Side-chain swaps in a nanobody designed against holo-[acyl-carrier-protein] synthase

The target is holo-[acyl-carrier-protein] synthase from an unclassified Oleiphilus. Its site is a patch of helices and loops that mixes charged, polar and hydrophobic side chains.

Target sequence: MTVKGIGNDLVEIQRIARSLERYGERFAKRILSPNEFDSFLESNRPDNFLAKRFAVKEAVSKALGTGVSQGITWHDIELAHSVSGQPVAVLHQKAKLKMEEMGAETIHISLSDESGLVSAFAVLS

Starting nanobody: QVQLVESGGGLVQPGRSLRLSCAASGYNSSIYGAAWYRQAPGKQRELVASIYYLGKTKYADSVKGRFTISRDNGKNTVYLQMNSLKPEDTAVYYCNVGNTDYWGQGTQVTVSS

Predicted starting complex, target first:
């Protein structure tokens, strides 16, 4: 059993809030898929919601070794939750293809937030 | 550092009104989402009212038509207007604004004849 990639990201929630203030919902739509954006509109903690998705997408893109580049978009990496409420990354399009090219079968993520910061961690195996 | 200060609670007779305020300091952007919660002795904290990114509001069934949540981004303040107060509204009221796990000390509302 081999680790194929690893990535982490640390995000200040107020930085995300300032970007949302400056660019409006275009910023949120750039980061969030249509389904994620619908959920964002129903969140009473939208800054936190957006910061968590930003951090996961960054962490996963780092685990892929690409960043959000090389044809991999913000929308190609989604944060979902299992039936038990555990965070799960779902990869689409070129992000999914890159994972397959690396020979990775699973992606694991973990999230934590404290003191206005969000930490996201991703492992491909 | 974000700090929340709830105010406006007190002792009132049934049928009267109160307006609660939640002042947010250290918050460097507009208030995009907020909520009011309440907790009565021996009960779990419950969601009372929410305001969302585009200004949509949602209320617990027990307070619909009587309570109104609003925000004033010029003052970084969230409000809860409570009309037609009932004894079952007696609780400590807490606000939560956009940023996660911070809670203020709350403000006591007591409705008693």
């Amino acid at each position: 059993m081999t680790v194929k990639g690893i990535g982490n990201d640390l995000v200040e929630i107020q930085r995300i809030a300032r970007s949302l203030e400056r660019y409006g919902e275009r910023f949120a739509k750039r980061i969030l898929s249509p389904n994620e954006f619908d959920s964002f509109l129903e969140s009473n903690r939208p800054d936190n919601f957006l910061a968590k998705r930003f951090a996961v997408k960054e962490a996963v893109s780092k685990a892929l070794g690409t960043g959000v580049s090389q044809g991999i978009t913000w929308h190609d990496i989604e944060l979902a939750h299992s039936v038990s409420g555990q965070p799960v990354a779902v990869l689409h399009q070129k992000a999914k293809l890159k994972m397959e090219e690396m020979g990775a079968e699973t992606i694991h993520i973990s999230l934590s937030d404290e003191s206005g910061l969000v930490s996201a961690f991703a492992v491909l195996s | 550092q974000v700090q929340l200060v709830e105010s406006g609670g007190g002792l009132v007779q049934p049928g009267r009104s109160l307006r609660l305020s939640c002042a947010a300091s250290g918050y460097n952007s507009s208030i995009y989402g907020a909520a009011w919660y309440r907790q009565a002795p021996g009960k779990q904290r419950e969601l009372v009212a929410s305001i969302y990114y585009l200004g949509k509001t949602k209320y617990a069934d027990s307070v619909k038509g009587r309570f109104t949540i609003s925000r004033d981004n010029g003052k970084n303040t969230v409000y809860l207007q409570m009309n037609s107060l009932k004894p079952e509204d007696t609780a400590v009221y807490y606000c939560n604004v956009g940023n996660t796990d911070y809670w203020g000390q709350g403000t006591q509302v007591t409705v008693s004849s």

Numbering runs sequentially along each chain rather than by an antibody scheme. Every structure and change in binding here is a computational prediction, not an observation. Each round makes swaps in the nanobody and is compared with the running best.

Round 1 makes T100->S in CDR3, and predicted affinity is higher. Threonine grazes the target's R45, N48 and D113, while serine, a methyl group smaller, grazes only R45. These faint contacts do not explain the gain. S100 is carried forward.

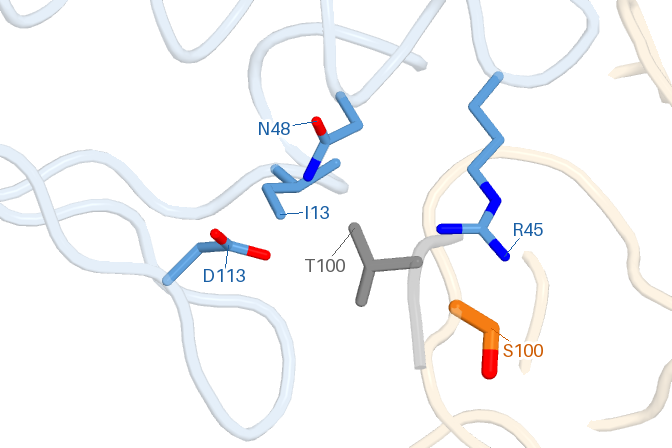
T100->S near target R45, N48 and D113, with the old side chain gray, the new one orange and target residues blue. The close-ups each come from a single predicted structure, whose polar contacts are dashed; the discussion ignores those that don't recur across predictions.

Round 2 swaps Y32->R in CDR1, again giving higher predicted affinity. Tyrosine lies against the target's L20 and E21 and hydrogen-bonds to E21. Arginine keeps the L20 contact, adds A17 with a hydrogen bond to its backbone, and forms salt bridges with E21 and D47. A long, positive side chain probably suits this acidic spot. R32 joins the running best.

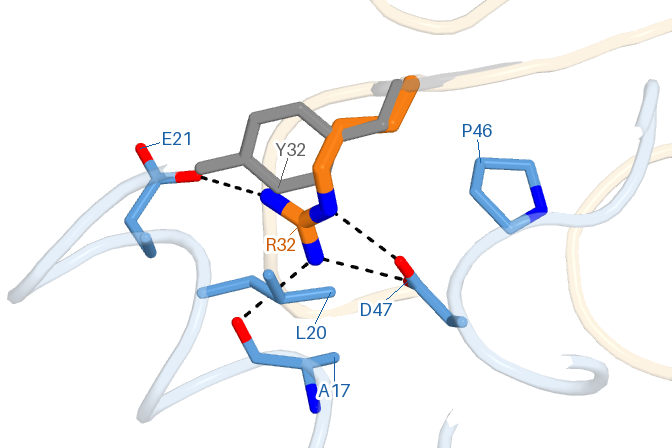
Y32->R among target A17, L20, E21 and D47.

With R32->V in round 3, predicted affinity is much lower. Valine touches the target's P46 but gives up all of arginine's contacts, apparently being too short and nonpolar to engage E21 and D47. Arginine stays.

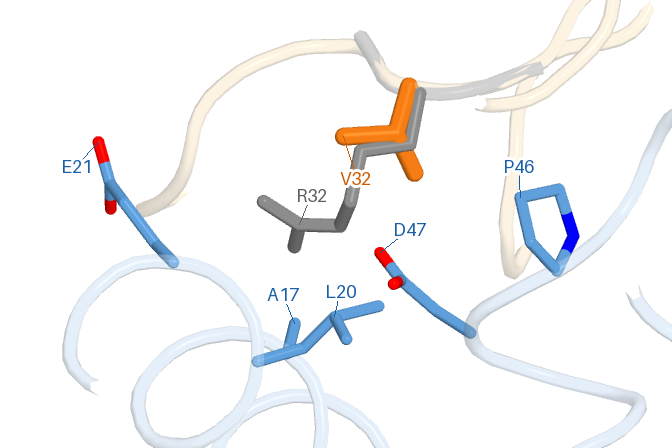
R32->V with target A17, L20, E21, P46 and D47.

Round 4 restores threonine through S100->T, and predicted affinity is essentially unchanged. Serine by now rests on the target's R45 and hydrogen-bonds to D113, whereas threonine only brushes R45. Serine is retained, although its earlier advantage is not evident with R32 present.

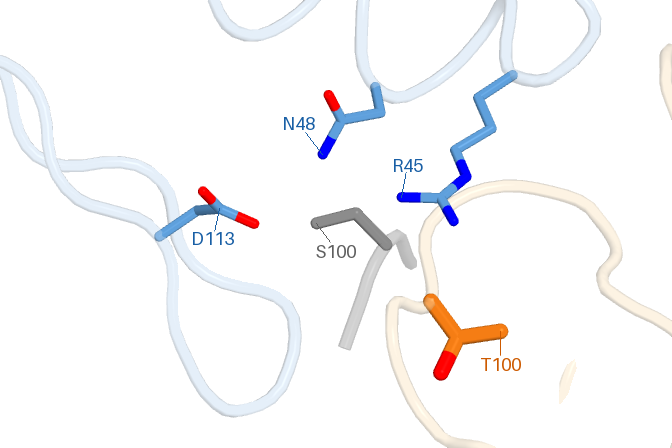
S100->T beside target R45, N48 and D113.

Round 5 pairs S29->M with A34->G in CDR1, for a much lower predicted affinity. S29 sits against the target's A17 and E21, and A34 makes a backbone hydrogen bond with the target's N44. Neither replacement holds a steady contact. The nanobody shifts, and its Y27 and S30 lose hydrogen bonds to the target's D47 and E21, respectively. Either swap could be responsible, and both are dropped.

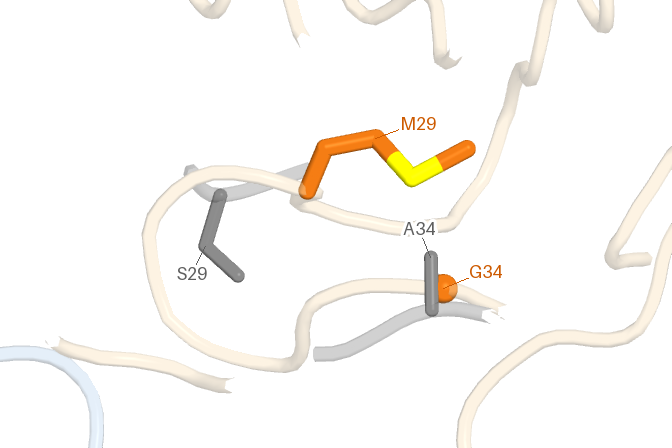
S29->M and A34->G, with the old binder laid onto the new pose and no target residue close enough to draw.

In round 6, S30->R and R32->Y together leave predicted affinity far lower. The variant cannot be placed reliably, so its contacts are unknown. The swaps remove the serine that hydrogen-bonds to the target's E21 and the arginine that bridges E21 and D47, plausibly weakening the hold on these acids. Neither is kept.

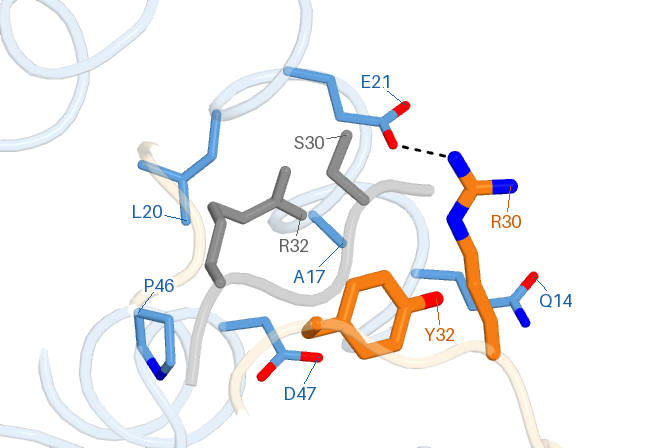
S30->R and R32->Y near target Q14, A17, E21 and D47.

Round 7 makes Y53->W and K56->R in CDR2, and predicted affinity is much lower, with the binding mode left uncertain. Y53 lies against the target's E25, F40 and L41 and bonds to the E25 backbone, while K56 forms a salt bridge with the target's E42. Both replacements are bulkier and might crowd the surface. The pair is discarded.

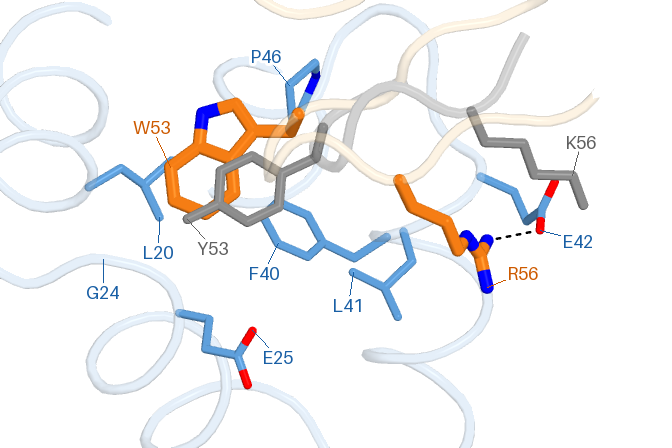
Y53->W and K56->R with target E25, F40, L41 and E42.

Round 8 combines A34->M in CDR1 with Y52->F in CDR2, and predicted affinity is much higher. Methionine only skims the target's N44, losing alanine's backbone hydrogen bond. Phenylalanine keeps tyrosine's contacts with the target's E42, S43 and N44 and adds L41, perhaps because a ring without a hydroxyl settles closer.

The nanobody also shifts. Its N28 gains hydrogen bonds to the target's Q14 and D47, and its I31 meets A17, although its Y27 loses the bond to D47. The gain cannot be assigned to either swap alone, and both enter the running best.

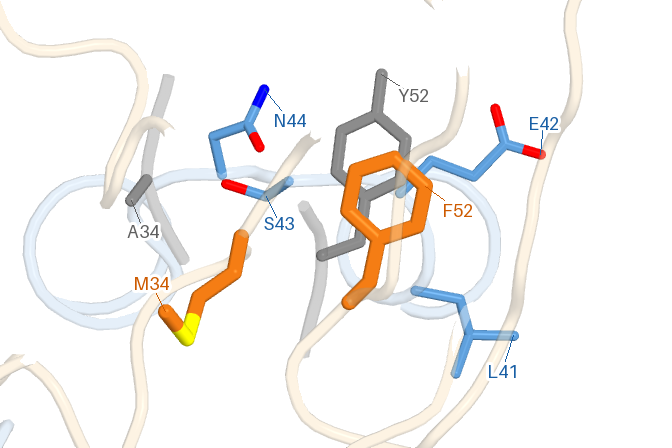
A34->M and Y52->F beside target L41, E42, S43 and N44.

After Y53->F and S100->G in round 9, predicted affinity is far lower. In the shifted pose, Y53 rests on the target's L20, F40 and P46 and hydrogen-bonds to the L20 backbone. Phenylalanine keeps the packing but has no hydroxyl for that bond. Glycine gives up a faint contact with the target's R45, and the nanobody's N28 loses its bonds to Q14 and D47. The hydroxyl may matter, but its effect is not isolated. Both swaps are dropped.

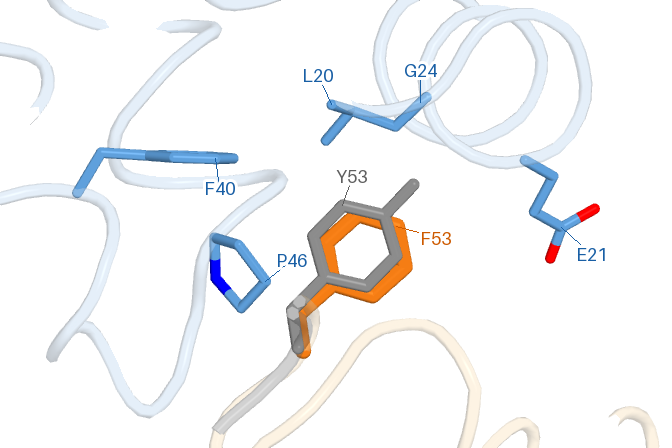
Y53->F against target L20, F40 and P46.

Round 10 tests G98->Q in CDR3, which gives much lower predicted affinity and no dependable model of the complex. Glycine's backbone hydrogen-bonds to the target's R45. A side chain may obstruct that close approach or distort the loop, and glycine remains.

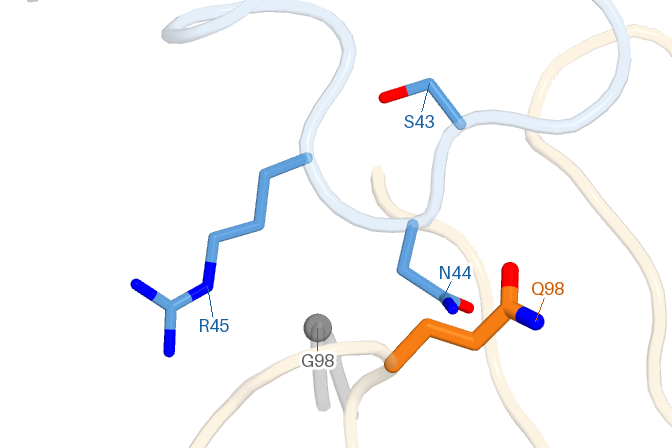
G98->Q near target S43, N44 and R45, with the variant laid onto the earlier design's pose.

Round 11 introduces Y27->R and Y53->I; predicted affinity is far lower, and the placement is uncertain. Y27 leans on the target's Q14 and hydrogen-bonds to it. Isoleucine at 53 has neither the ring that covers the target's L20, F40 and P46 nor the hydroxyl that reaches the L20 backbone. Either loss could matter, and both tyrosines stay.

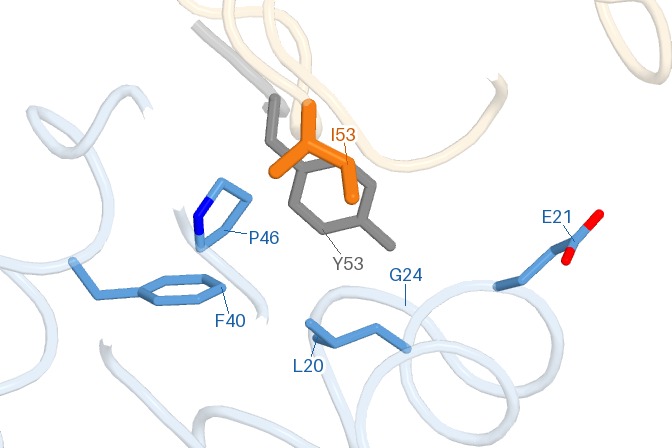
Y53->I with target L20, F40 and P46.

For G33->Y in round 12, predicted affinity is much lower, and no trustworthy pose emerges. This CDR1 glycine makes a backbone-to-backbone hydrogen bond with the target's N44. Such a close fit probably leaves no room for a ring, and the swap is not kept.

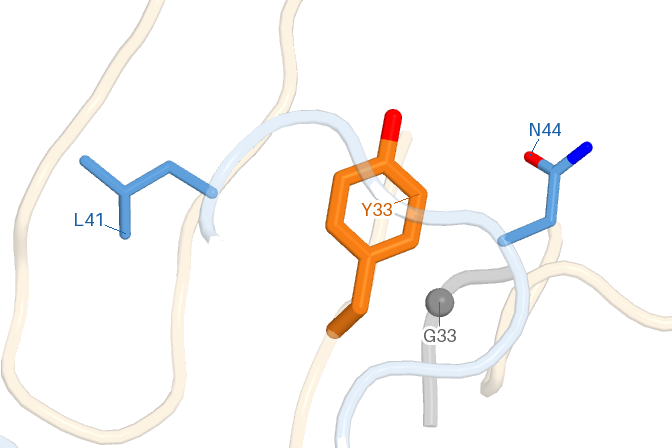
G33->Y beside target L41 and N44.

Round 13 swaps N28->E in CDR1, and predicted affinity is lower. Asparagine hydrogen-bonds to the target's Q14 and D47, whereas glutamate only grazes Q14. It is longer, cannot donate a hydrogen bond and shares D47's charge, any of which could spoil the fit. N28 is retained.

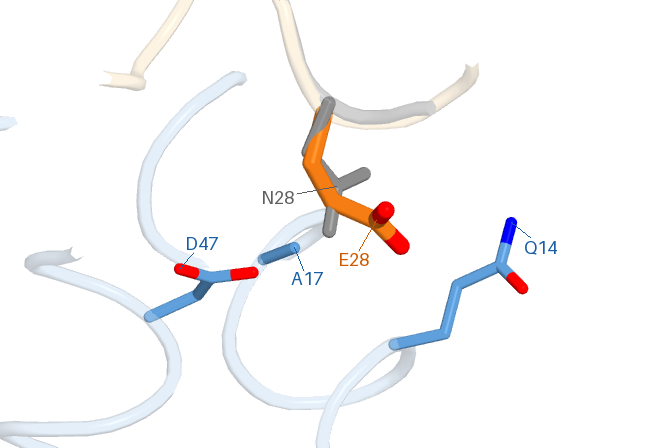
N28->E near target Q14, A17 and D47.

F52->W in round 14 leaves predicted affinity much lower, with no reliable placement. Phenylalanine lies along the target's L41, E42, S43 and N44, where tryptophan's double ring is probably too large. The running best keeps F52.

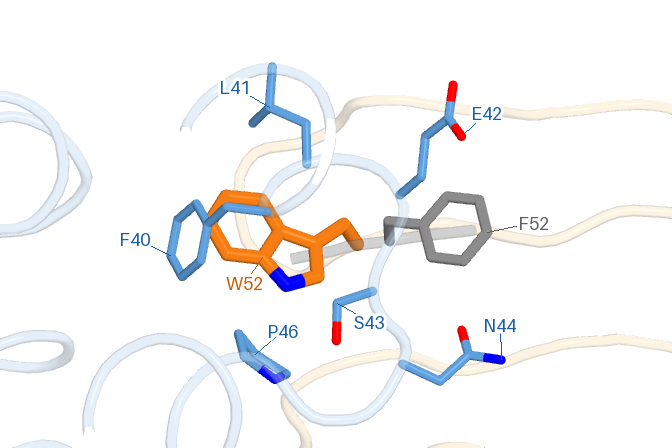
F52->W along target L41, E42, S43 and N44.

Round 15 makes I31->T in CDR1, and predicted affinity is far lower. Isoleucine fits among the target's A17, L20, E21 and D47, but the smaller, polar threonine reaches only L20. The nanobody's N28 also loses its bonds to Q14 and D47, suggesting that hydrophobic bulk at 31 helps seat the loop. Isoleucine stays.

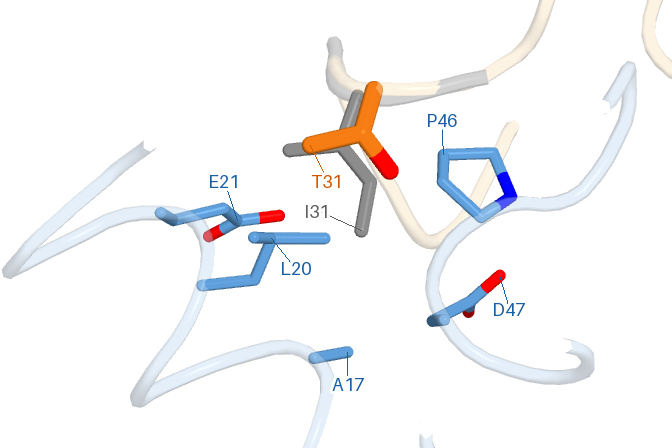
I31->T among target A17, L20, E21 and D47.

With R32->H and F52->T in round 16, predicted affinity is much lower. In the current pose, R32 forms a salt bridge with the target's D47, hydrogen-bonds to N48 and lies against R45 despite their like charges. Histidine still touches R45 and hydrogen-bonds to D47, but loses the salt bridge and N48. Threonine retains only the target's E42 from phenylalanine's footprint, and the nanobody's I31 and Y53 both leave L20. Both swaps may contribute, and neither is kept.

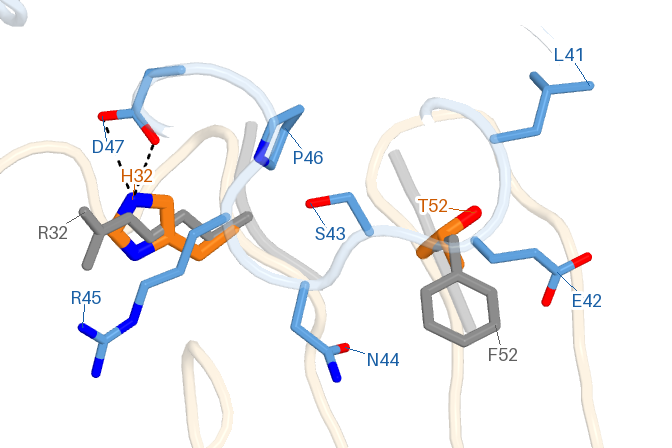
R32->H and F52->T with target E42, N44, R45 and D47.

Round 17 tries R32->Q with F52->M, and predicted affinity is lower. Neutral glutamine makes only a hydrogen bond to the target's D47. Methionine covers the target's L41, E42 and N44 but misses S43. Its broader coverage than threonine may explain the milder loss, although position 32 also differs. Both swaps are dropped.

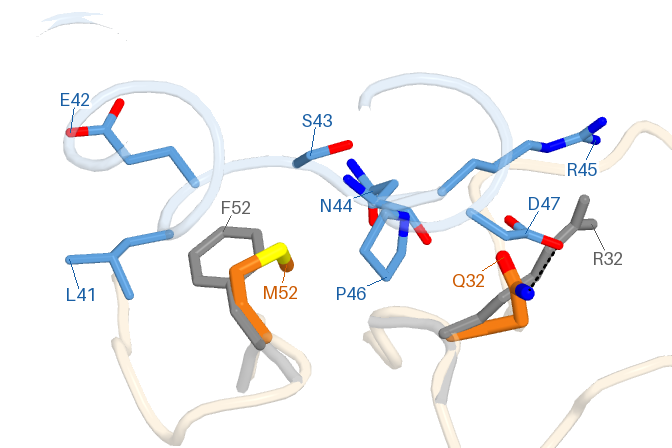
R32->Q and F52->M with target L41, E42, N44 and D47.

In round 18, N28->K yields lower predicted affinity. Lysine forms no salt bridge with the target's D47 and merely brushes E21, giving up asparagine's bonds to Q14 and D47. Since glutamate also fares worse, the position seems to suit a short, neutral amide better than a longer side chain of either charge. Asparagine remains.

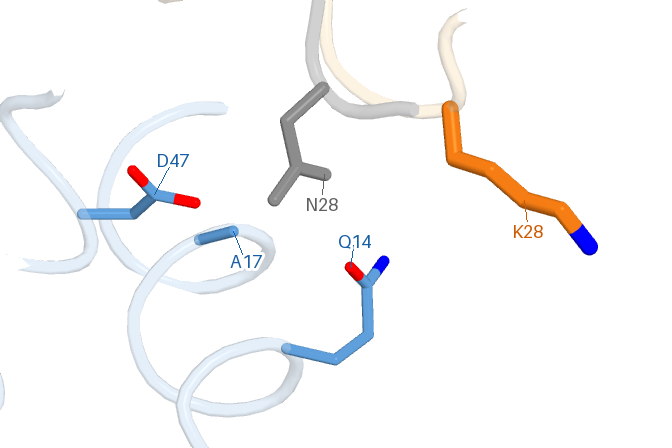
N28->K near target Q14, A17 and D47.

The best design overall comes from round 8 and carries Y32->R, A34->M, Y52->F and T100->S. Its predicted affinity is much higher than that of the start, and its interface is modelled with confidence.

Final nanobody: QVQLVESGGGLVQPGRSLRLSCAASGYNSSIRGMAWYRQAPGKQRELVASIFYLGKTKYADSVKGRFTISRDNGKNTVYLQMNSLKPEDTAVYYCNVGNSDYWGQGTQVTVSS

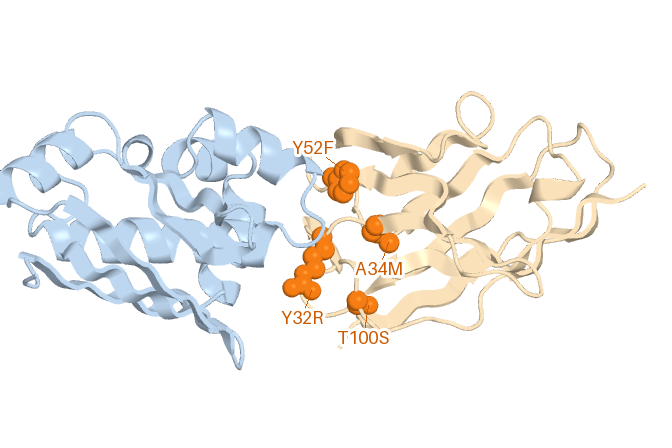
The final complex, with the target pale blue, the nanobody pale orange and side chains that differ from the start as orange spheres.

The predictions favor a CDR1 with a short amide at 28 for the target's Q14 and D47, hydrophobic bulk at 31 against A17 and L20, and arginine at 32 for D47. In CDR2, they favor phenylalanine at 52 along the target's L41 to N44, gained together with M34. Tyrosine at 53, over the target's L20, F40 and P46, is also preferred, though it is only replaced in paired swaps. The nanobody's L54 meets the target's F37, F40 and L41, and its K56 and K58 pair with E42, but none is tested alone.

The predictions also favor glycine at nanobody positions 33 and 98, where the backbone bonds to the target's N44 and R45, while serine and threonine differ little at 100. They argue against large side chains in place of those glycines, tryptophan at 52, a small polar residue at 31, a short nonpolar one at 32, and long charged ones at 28.